# A nanobody interface with a bacterial YCII-related protein

A tryptophan on a helical stretch of the target, a bacterial YCII-related domain-containing protein, offers its broad indole ring to a designed nanobody. This account follows a series of nanobody mutants at that site. All structures and binding outcomes are computed predictions, with no affinity measurements behind them.

Target sequence: MQYVYVLKPARAEIALHRPTPAEEAVIEEHFRYQEELNRRGIVLLAGHTTLEDERAFALCVIEAPSEPVARDIMNKDPAVWQGIMTGELFPFRVTMMAEHALQS

Starting nanobody sequence: EVQLVESGGGLVQPGGSLRLSCTASGMDGSLDLMGWYRQAPGNQRELAATIFNDGETKYADSVKGRFTISRDKNTVYLQMNSLKPEDTAVYYCHLIYSGGTNPQKPYWGQGTQVTVSS

Folding the sequences together gives this model.
Amino acid sequence: MQYVYVLKPARAEIALHRPTPAEEAVIEEHFRYQEELNRRGIVLLAGHTTLEDERAFALCVIEAPSEPVARDIMNKDPAVWQGIMTGELFPFRVTMMAEHALQS
Amino acid sequence: EVQLVESGGGLVQPGGSLRLSCTASGMDGSLDLMGWYRQAPGNQRELAATIFNDGETKYADSVKGRFTISRDKNTVYLQMNSLKPEDTAVYYCHLIYSGGTNPQKPYWGQGTQVTVSS
């Protein structure tokens, strides 16, 4: 089953691309978390807006057997449990994906 | 309405122990995660420990082996052993709760002072 989790910055400075060094380290850890899950086929797609204002968000489309498992995946994202972003989880369905999008 | 009740802070000598507790109430379901942050004077708030619903724990390197986080339903504990002067800080209970259909919301306690000095 598929889900999407949407992350928003918990602090405006992160949305303005002014994270502290500690926040930058968490953001890097967050990317590594999603990369590892992508290698395992759990993360199907991840991305974020390039906006520099409060509308900024990231999303991660995942494959999980149930909502509780999907929620655990979201909660164990370093950005979430280290408090730099807050998440919202939705049931989701990938209806199409262009093969070349993965090579950009 | 989500409410957090913290206790257990105080003054202790180096090498001593304290146990912090925080009880969350006012939720219609389970918490997503609970944890403790701390803020020393002149520093930014930093993670000390987190516990997930499956019982997995994460610790800051500075407290590993000395602090133990545990959870009983909606109450989280931080057992702090072998305390050092550098552990002096305000400790904040932290939880994340989704409230069913709502997005995640972080909640913070008011903070409890821990002072380690001779």

Residues are numbered sequentially along each chain, without an antibody numbering scheme. The tryptophan is target W81, and in the starting model binder residues L33, L47, T50, F52 and K58 surround it. Nearby helical residues R71, N75 and K76 of the target meet polar groups from the binder's three variable loops, CDR1, CDR2 and CDR3. CDR3 also reaches the target strand carrying T86, G87 and E88.

Each mutant is made from the baseline, the best design so far, and compared with it. Substitutions always refer to the binder.

## The loops around the helical face

The first mutant combines L33A, E56A and S98A. In the baseline, L33 of CDR1 rests against target W81, E56 of CDR2 forms a salt bridge with target K76, and S98 of CDR3 hydrogen-bonds to target R71. For this binder, the combination is predicted to hinder binding severely. No reliable bound arrangement emerges. Alanine removes nonpolar bulk, a charge and a hydroxyl at once, so the loss cannot be assigned to one position.

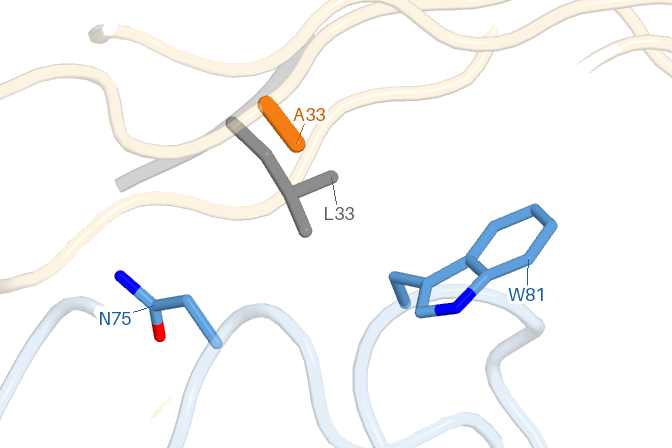
L33A beside target N75 and W81, with the old side chain in gray, the new one in orange and target residues in blue. Throughout, dashed lines are the polar contacts of just the one model drawn; the discussion ignores those that don't recur across predictions.

The next mutant carries L33T, D54Y and S98T, altering the same contacts with target W81 and R71 along with the salt bridge from binder D54 to target K76. This variant is expected to engage the target far less strongly than the baseline does, and its placement is uncertain. A smaller residue at 33 or the missing charge at 54 could be responsible, but neither is isolated.

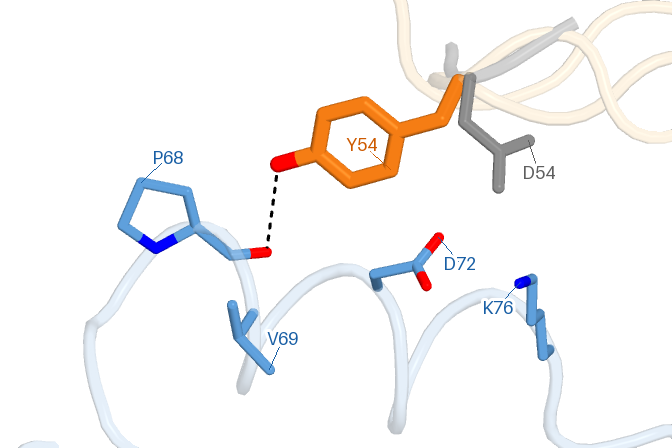
D54Y with target P68, V69, D72 and K76.

F52A, I96P and P103G come together. Binder F52 in CDR2 lies against target N75, K76 and W81; in CDR3, I96 grazes target V80 and P103 leans on target E88. The computed outcome is strongly negative for binding, with no dependable complex. Removing the ring may leave a cavity, while moving proline into one position and out of another may reshape CDR3.

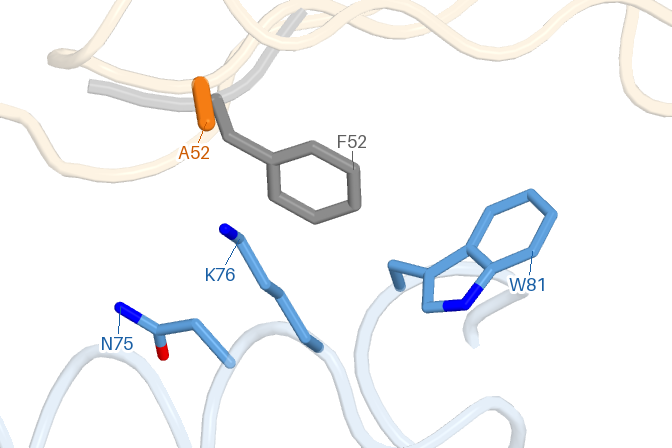
F52A superimposed on the baseline pose, with target N75, K76 and W81.

F52W, P103T and Q104H again alter binder F52 and P103, and add Q104 of CDR3. This glutamine contacts target M74 and G87 and hydrogen-bonds to N75 and the G87 backbone. It seems from the prediction that the set is highly unfavorable to binding. The mutant cannot be placed with confidence. Histidine may not reproduce glutamine's reach and bonding geometry, although the other substitutions could equally explain the result.

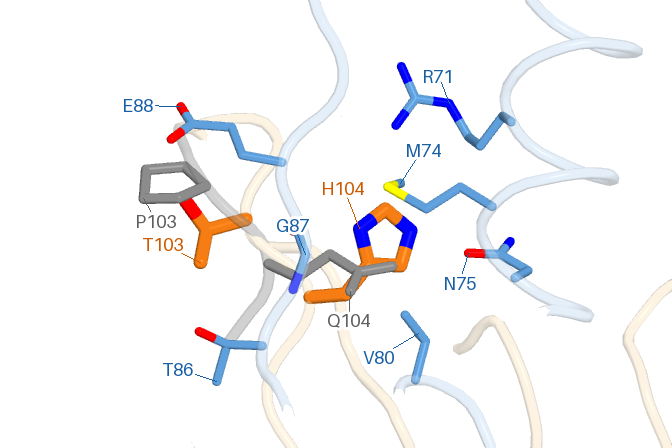
Q104H and P103T with target residues including M74, N75, G87 and E88.

Another mutant joins D32R, L33E and D54N. Binder D32 in CDR1 touches and hydrogen-bonds to target N75, while L33 and D54 meet target W81 and K76, respectively. Here predicted binding falls sharply, and no credible pose remains. Plausible, unseparated causes include a positive charge near target R71, a carboxylate beside the indole and the loss of a partner for K76.

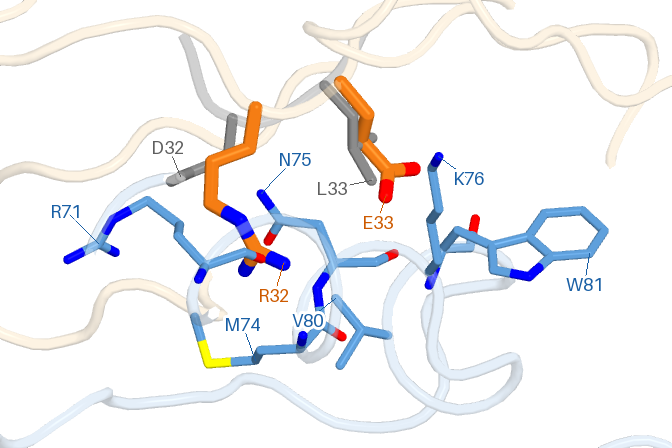
D32R and L33E overlaid on the baseline pose, with target residues including R71, N75 and W81.

## CDR2 and the target tryptophan

T50L, F52Y and K58L replace a group of binder residues that all touch target W81. For this binder, they are predicted to hinder binding greatly. The model does not settle on a complex. Larger or more hydrophobic side chains might crowd the indole, though their individual effects are hidden in the combination.

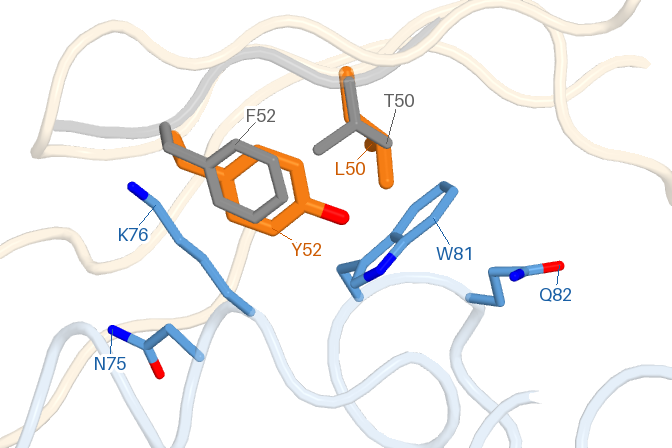
F52Y and T50L mapped onto the baseline pose, with target N75, K76, W81 and Q82.

F52Y alone adds a hydroxyl to the ring that meets target N75, K76 and W81. The variant is predicted to engage the target much less strongly than the baseline. With no trustworthy pose, the cause is conjectural: the hydroxyl may lack room or a hydrogen-bond partner. This substitution could by itself account for the preceding result.

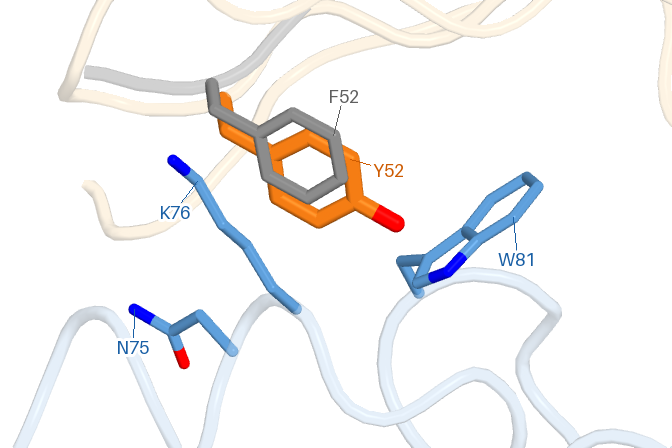
F52Y superimposed on the baseline pose, with target N75, K76 and W81.

F52V exchanges the same ring for a short, branched hydrocarbon. The computed outcome is negative for binding, though less so than with tyrosine, and the pose is again unresolved. Valine stays nonpolar but probably cannot span the surface that phenylalanine covers.

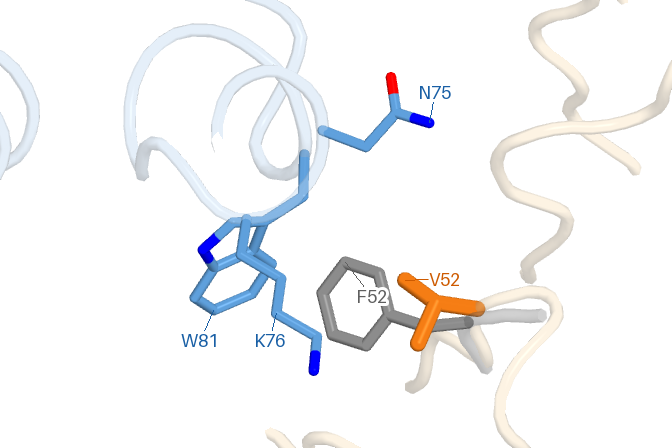
F52V overlaid on the baseline pose, with target N75, K76 and W81.

K58I replaces the CDR2 lysine that lies along target W81. It seems that this substitution is unfavorable to predicted binding, and it yields no convincing complex. Lysine can lay its flexible methylene chain on an aromatic ring while keeping its charge in solvent, an arrangement a branched residue may not match.

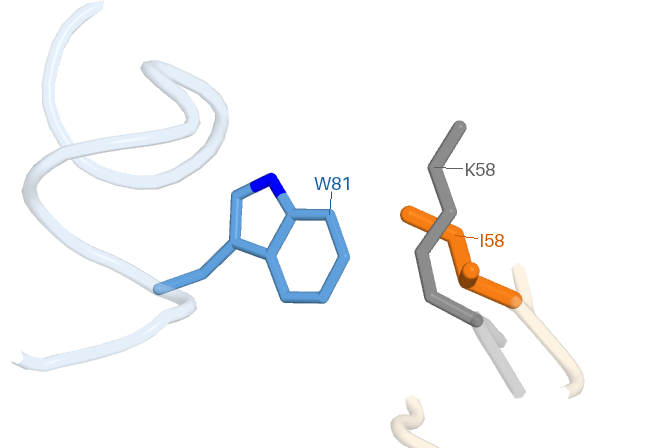
K58I beside target W81.

K58L tests the same contact with target W81, moving the branch one carbon farther out. Here too the substitution lowers predicted binding and leaves the pose in doubt. Both results suggest that lysine's length, flexibility or charge matters more than added hydrophobicity.

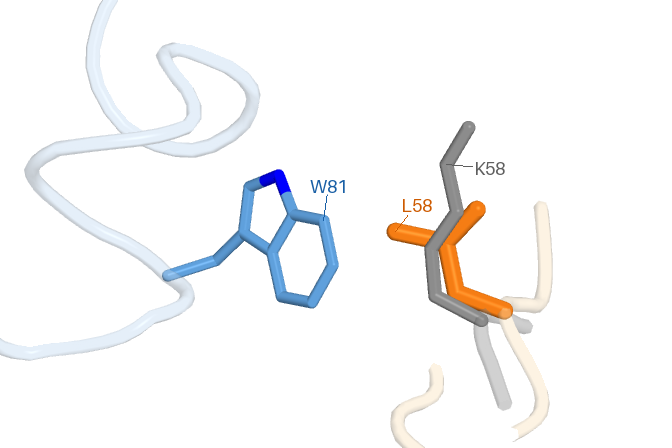
K58L beside target W81.

## CDR3 and the target strands

P103R replaces the CDR3 proline that rests against target E88. For this binder, P103R is predicted to help binding, and the mutant becomes the baseline. The arginine keeps the contact and adds a salt bridge to E88, which probably outweighs its closeness to the like-charged target K8. Elsewhere, binder D32 gains a hydrogen bond involving the backbone with target N75, binder D54 approaches the like-charged target D72, and binder Y37 loses its bond to the W81 backbone.

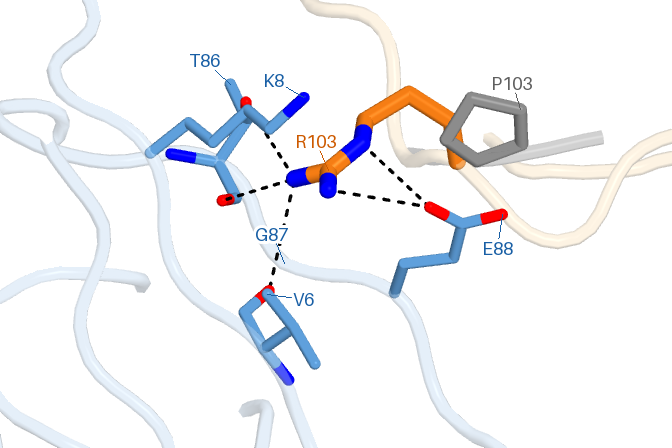
P103R with target V6, K8, T86, G87 and E88.

## The helical rim and its aromatic contacts

N53Y enlarges a CDR2 residue that only brushes target D72. The variant is expected to engage the target less strongly than the baseline, and it is set aside. Tyrosine makes no fuller contact with D72. Binder D32 now touches target R71, while binder Y37 loses its hydrogen bond to the target Q82 backbone. These small shifts do not clearly explain the decline.

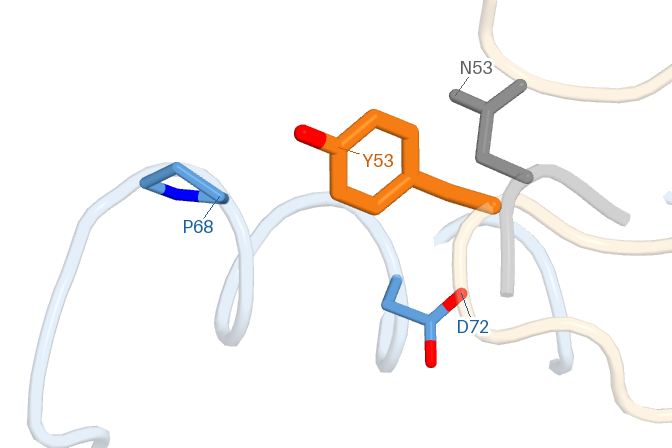
N53Y with target P68 and D72.

L33F puts an aromatic ring in place of the CDR1 leucine that contacts target W81. The computed outcome is positive for binding, and F33 joins R103 in the baseline. The ring reaches target N75 and V80 as well as W81, although binder T50 loses touch with the indole. The broader nonpolar surface probably fills this part of the interface more completely.

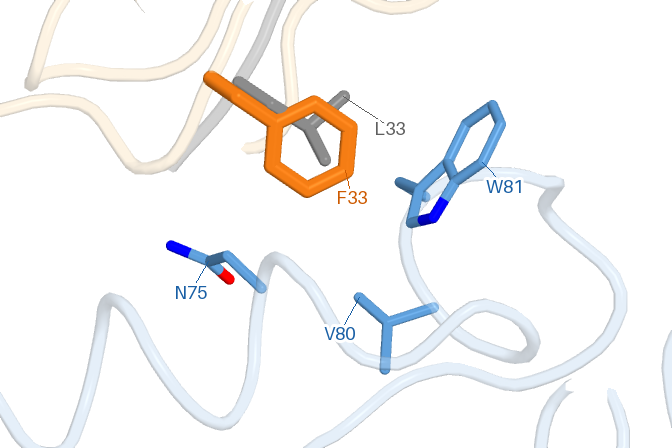
L33F with target N75, V80 and W81.

## Charged contacts on either side of the tryptophan

F52H, E56V and R103M alter the binder ring beside target W81 and the salt bridges to target K76 and E88. In this baseline, binder R103 also touches target K8 and G87 and hydrogen-bonds to T86. It seems that the combination is very unfavorable to modelled binding. No pose is well supported. Losing the charge pairs and making the ring more polar may each contribute.

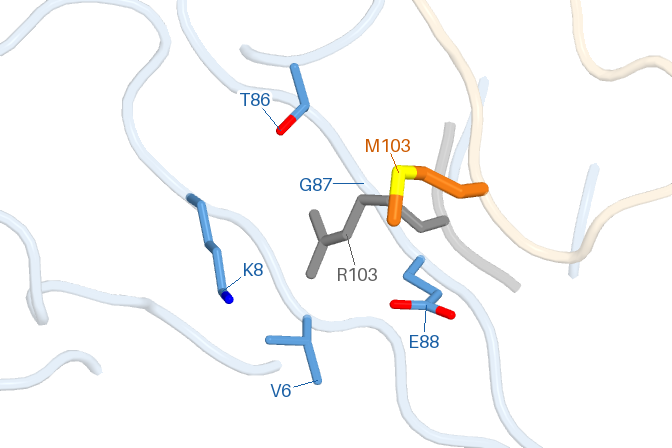
R103M with target V6, K8, T86, G87 and E88.

S30I, E56D and S98T touch all three loops. Binder S30 has no persistent target contact, E56 pairs with target K76, and S98 hydrogen-bonds to target R71. Here the combination raises predicted binding, and all three substitutions enter the baseline. I30 now lies against R71, D56 preserves the salt bridge, and T98 only skims R71; binder D54 also comes into contact with target D72. Isoleucine may usefully cover the aliphatic part of the arginine, but no substitution can be credited alone. The hydrogen bond from position 98 appears dispensable in this setting.

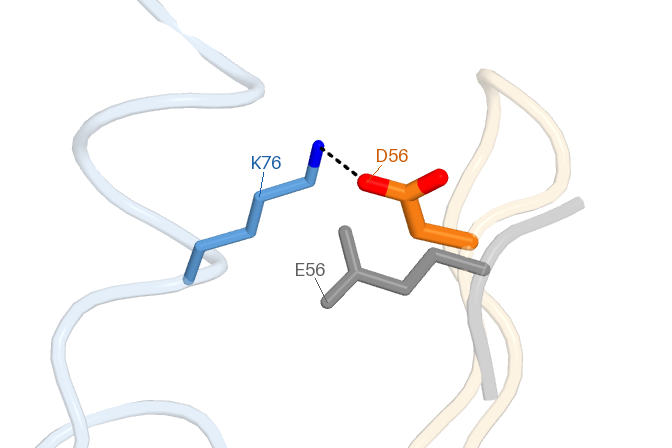
E56D beside target K76.

## Side chains facing N75 and the adjoining strand

F33N places a small amide where the binder's ring covers target N75, V80 and W81. For this binder, F33N is predicted to hinder binding severely. Asparagine touches N75 and hydrogen-bonds to its backbone but gives up V80 and W81. Binder T50 regains the indole, while binder D32 loses its backbone bond with N75 and D54 leaves target D72. The new hydrogen bond is apparently poor compensation for the lost nonpolar surface.

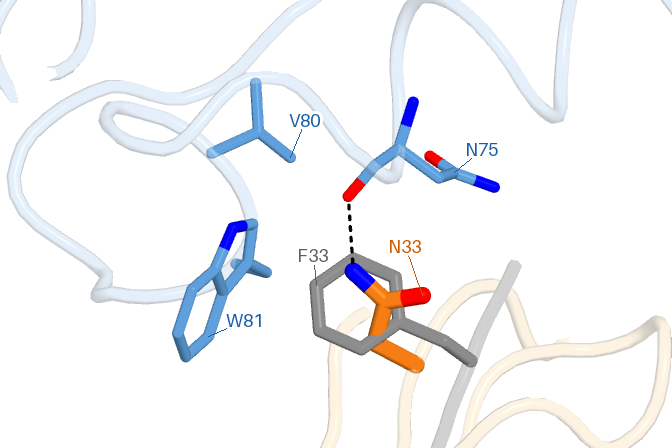
F33N with target N75, V80 and W81.

F52I, D56G and R103H replace the binder's CDR2 ring and its salt-bridging side chains at 56 and 103, which face target K76 and E88. The variant is expected to engage the target far less strongly than the baseline and has no reliable pose. Glycine cannot pair with lysine, histidine is short and mostly neutral, and isoleucine lacks a flat face; their shares of the loss are unknown.

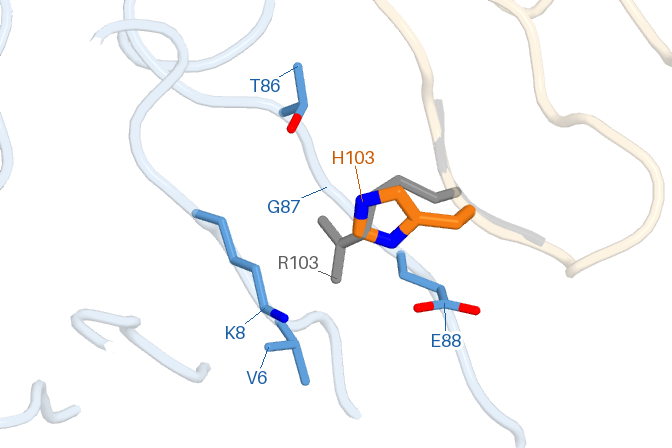
R103H with target V6, K8, T86, G87 and E88.

F52D introduces a carboxylate where the ring meets target N75, K76 and W81. The computed outcome is strongly negative for binding, with no defined complex. Despite the nearby lysine, the position seems to need nonpolar coverage, and partly burying a charge would be costly.

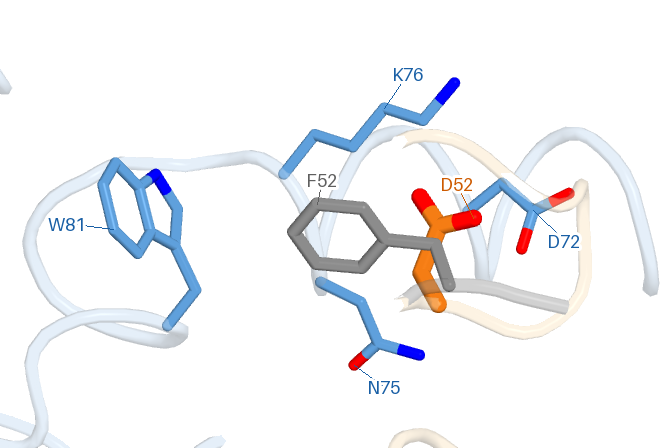
F52D superimposed on the baseline pose, with target D72, N75, K76 and W81.

D32G, F52V and R103K also change the CDR2 ring. Binder D32 now forms a salt bridge with target R71 besides its bonds to N75, and R103 links target E88 and the T86 backbone. It seems that this set is highly unfavorable to predicted binding, and its pose is indeterminate. F52V was detrimental alone in an earlier baseline and glycine removes the carboxylate, so the result cannot show whether lysine could replace arginine.

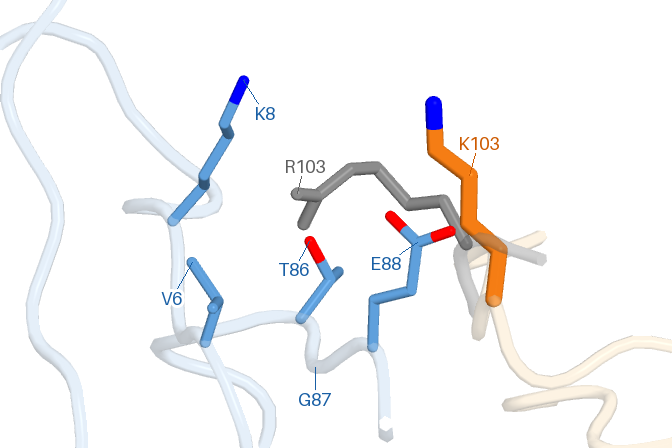
R103K with target V6, K8, T86, G87 and E88.

## The assembled interface

The best design overall carries S30I, L33F, E56D, S98T and P103R. Its interface is modelled with confidence, and it is predicted to bind far better than the starting nanobody.

Final nanobody sequence: EVQLVESGGGLVQPGGSLRLSCTASGMDGILDFMGWYRQAPGNQRELAATIFNDGDTKYADSVKGRFTISRDKNTVYLQMNSLKPEDTAVYYCHLIYTGGTNRQKPYWGQGTQVTVSS

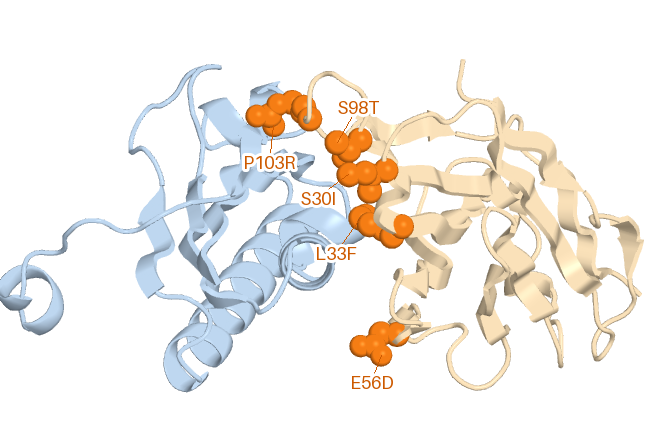
The final complex, with the target in pale blue, the binder in pale orange and side chains that differ from the start as orange spheres.

The predictions favor a closely fitted nonpolar surround for target W81, built from binder F33 and F52 with L47 and the chain of K58. Phenylalanine is preferred to leucine or asparagine at 33, and to tyrosine, valine or aspartate at 52.

Around this center they favor complementary charges: arginine at binder 103 for target E88, acids at 54 and 56 for K76, and aspartate at 32 for R71 and N75. Binder Q104 links N75 to the target strand at G87, N102 hydrogen-bonds to target E88 and the L89 backbone, and I30 covers R71. Of these, only the arginine was tested alone, so the others rest on modelled contacts and, in most cases, combined substitutions.

The predictions argue against small or polar replacements for either phenylalanine, branched hydrophobic residues at 58 and tyrosine at 53. Near the target's tryptophan, they favor matching the shape of the surface over simply adding hydrophobicity or a hydrogen bond.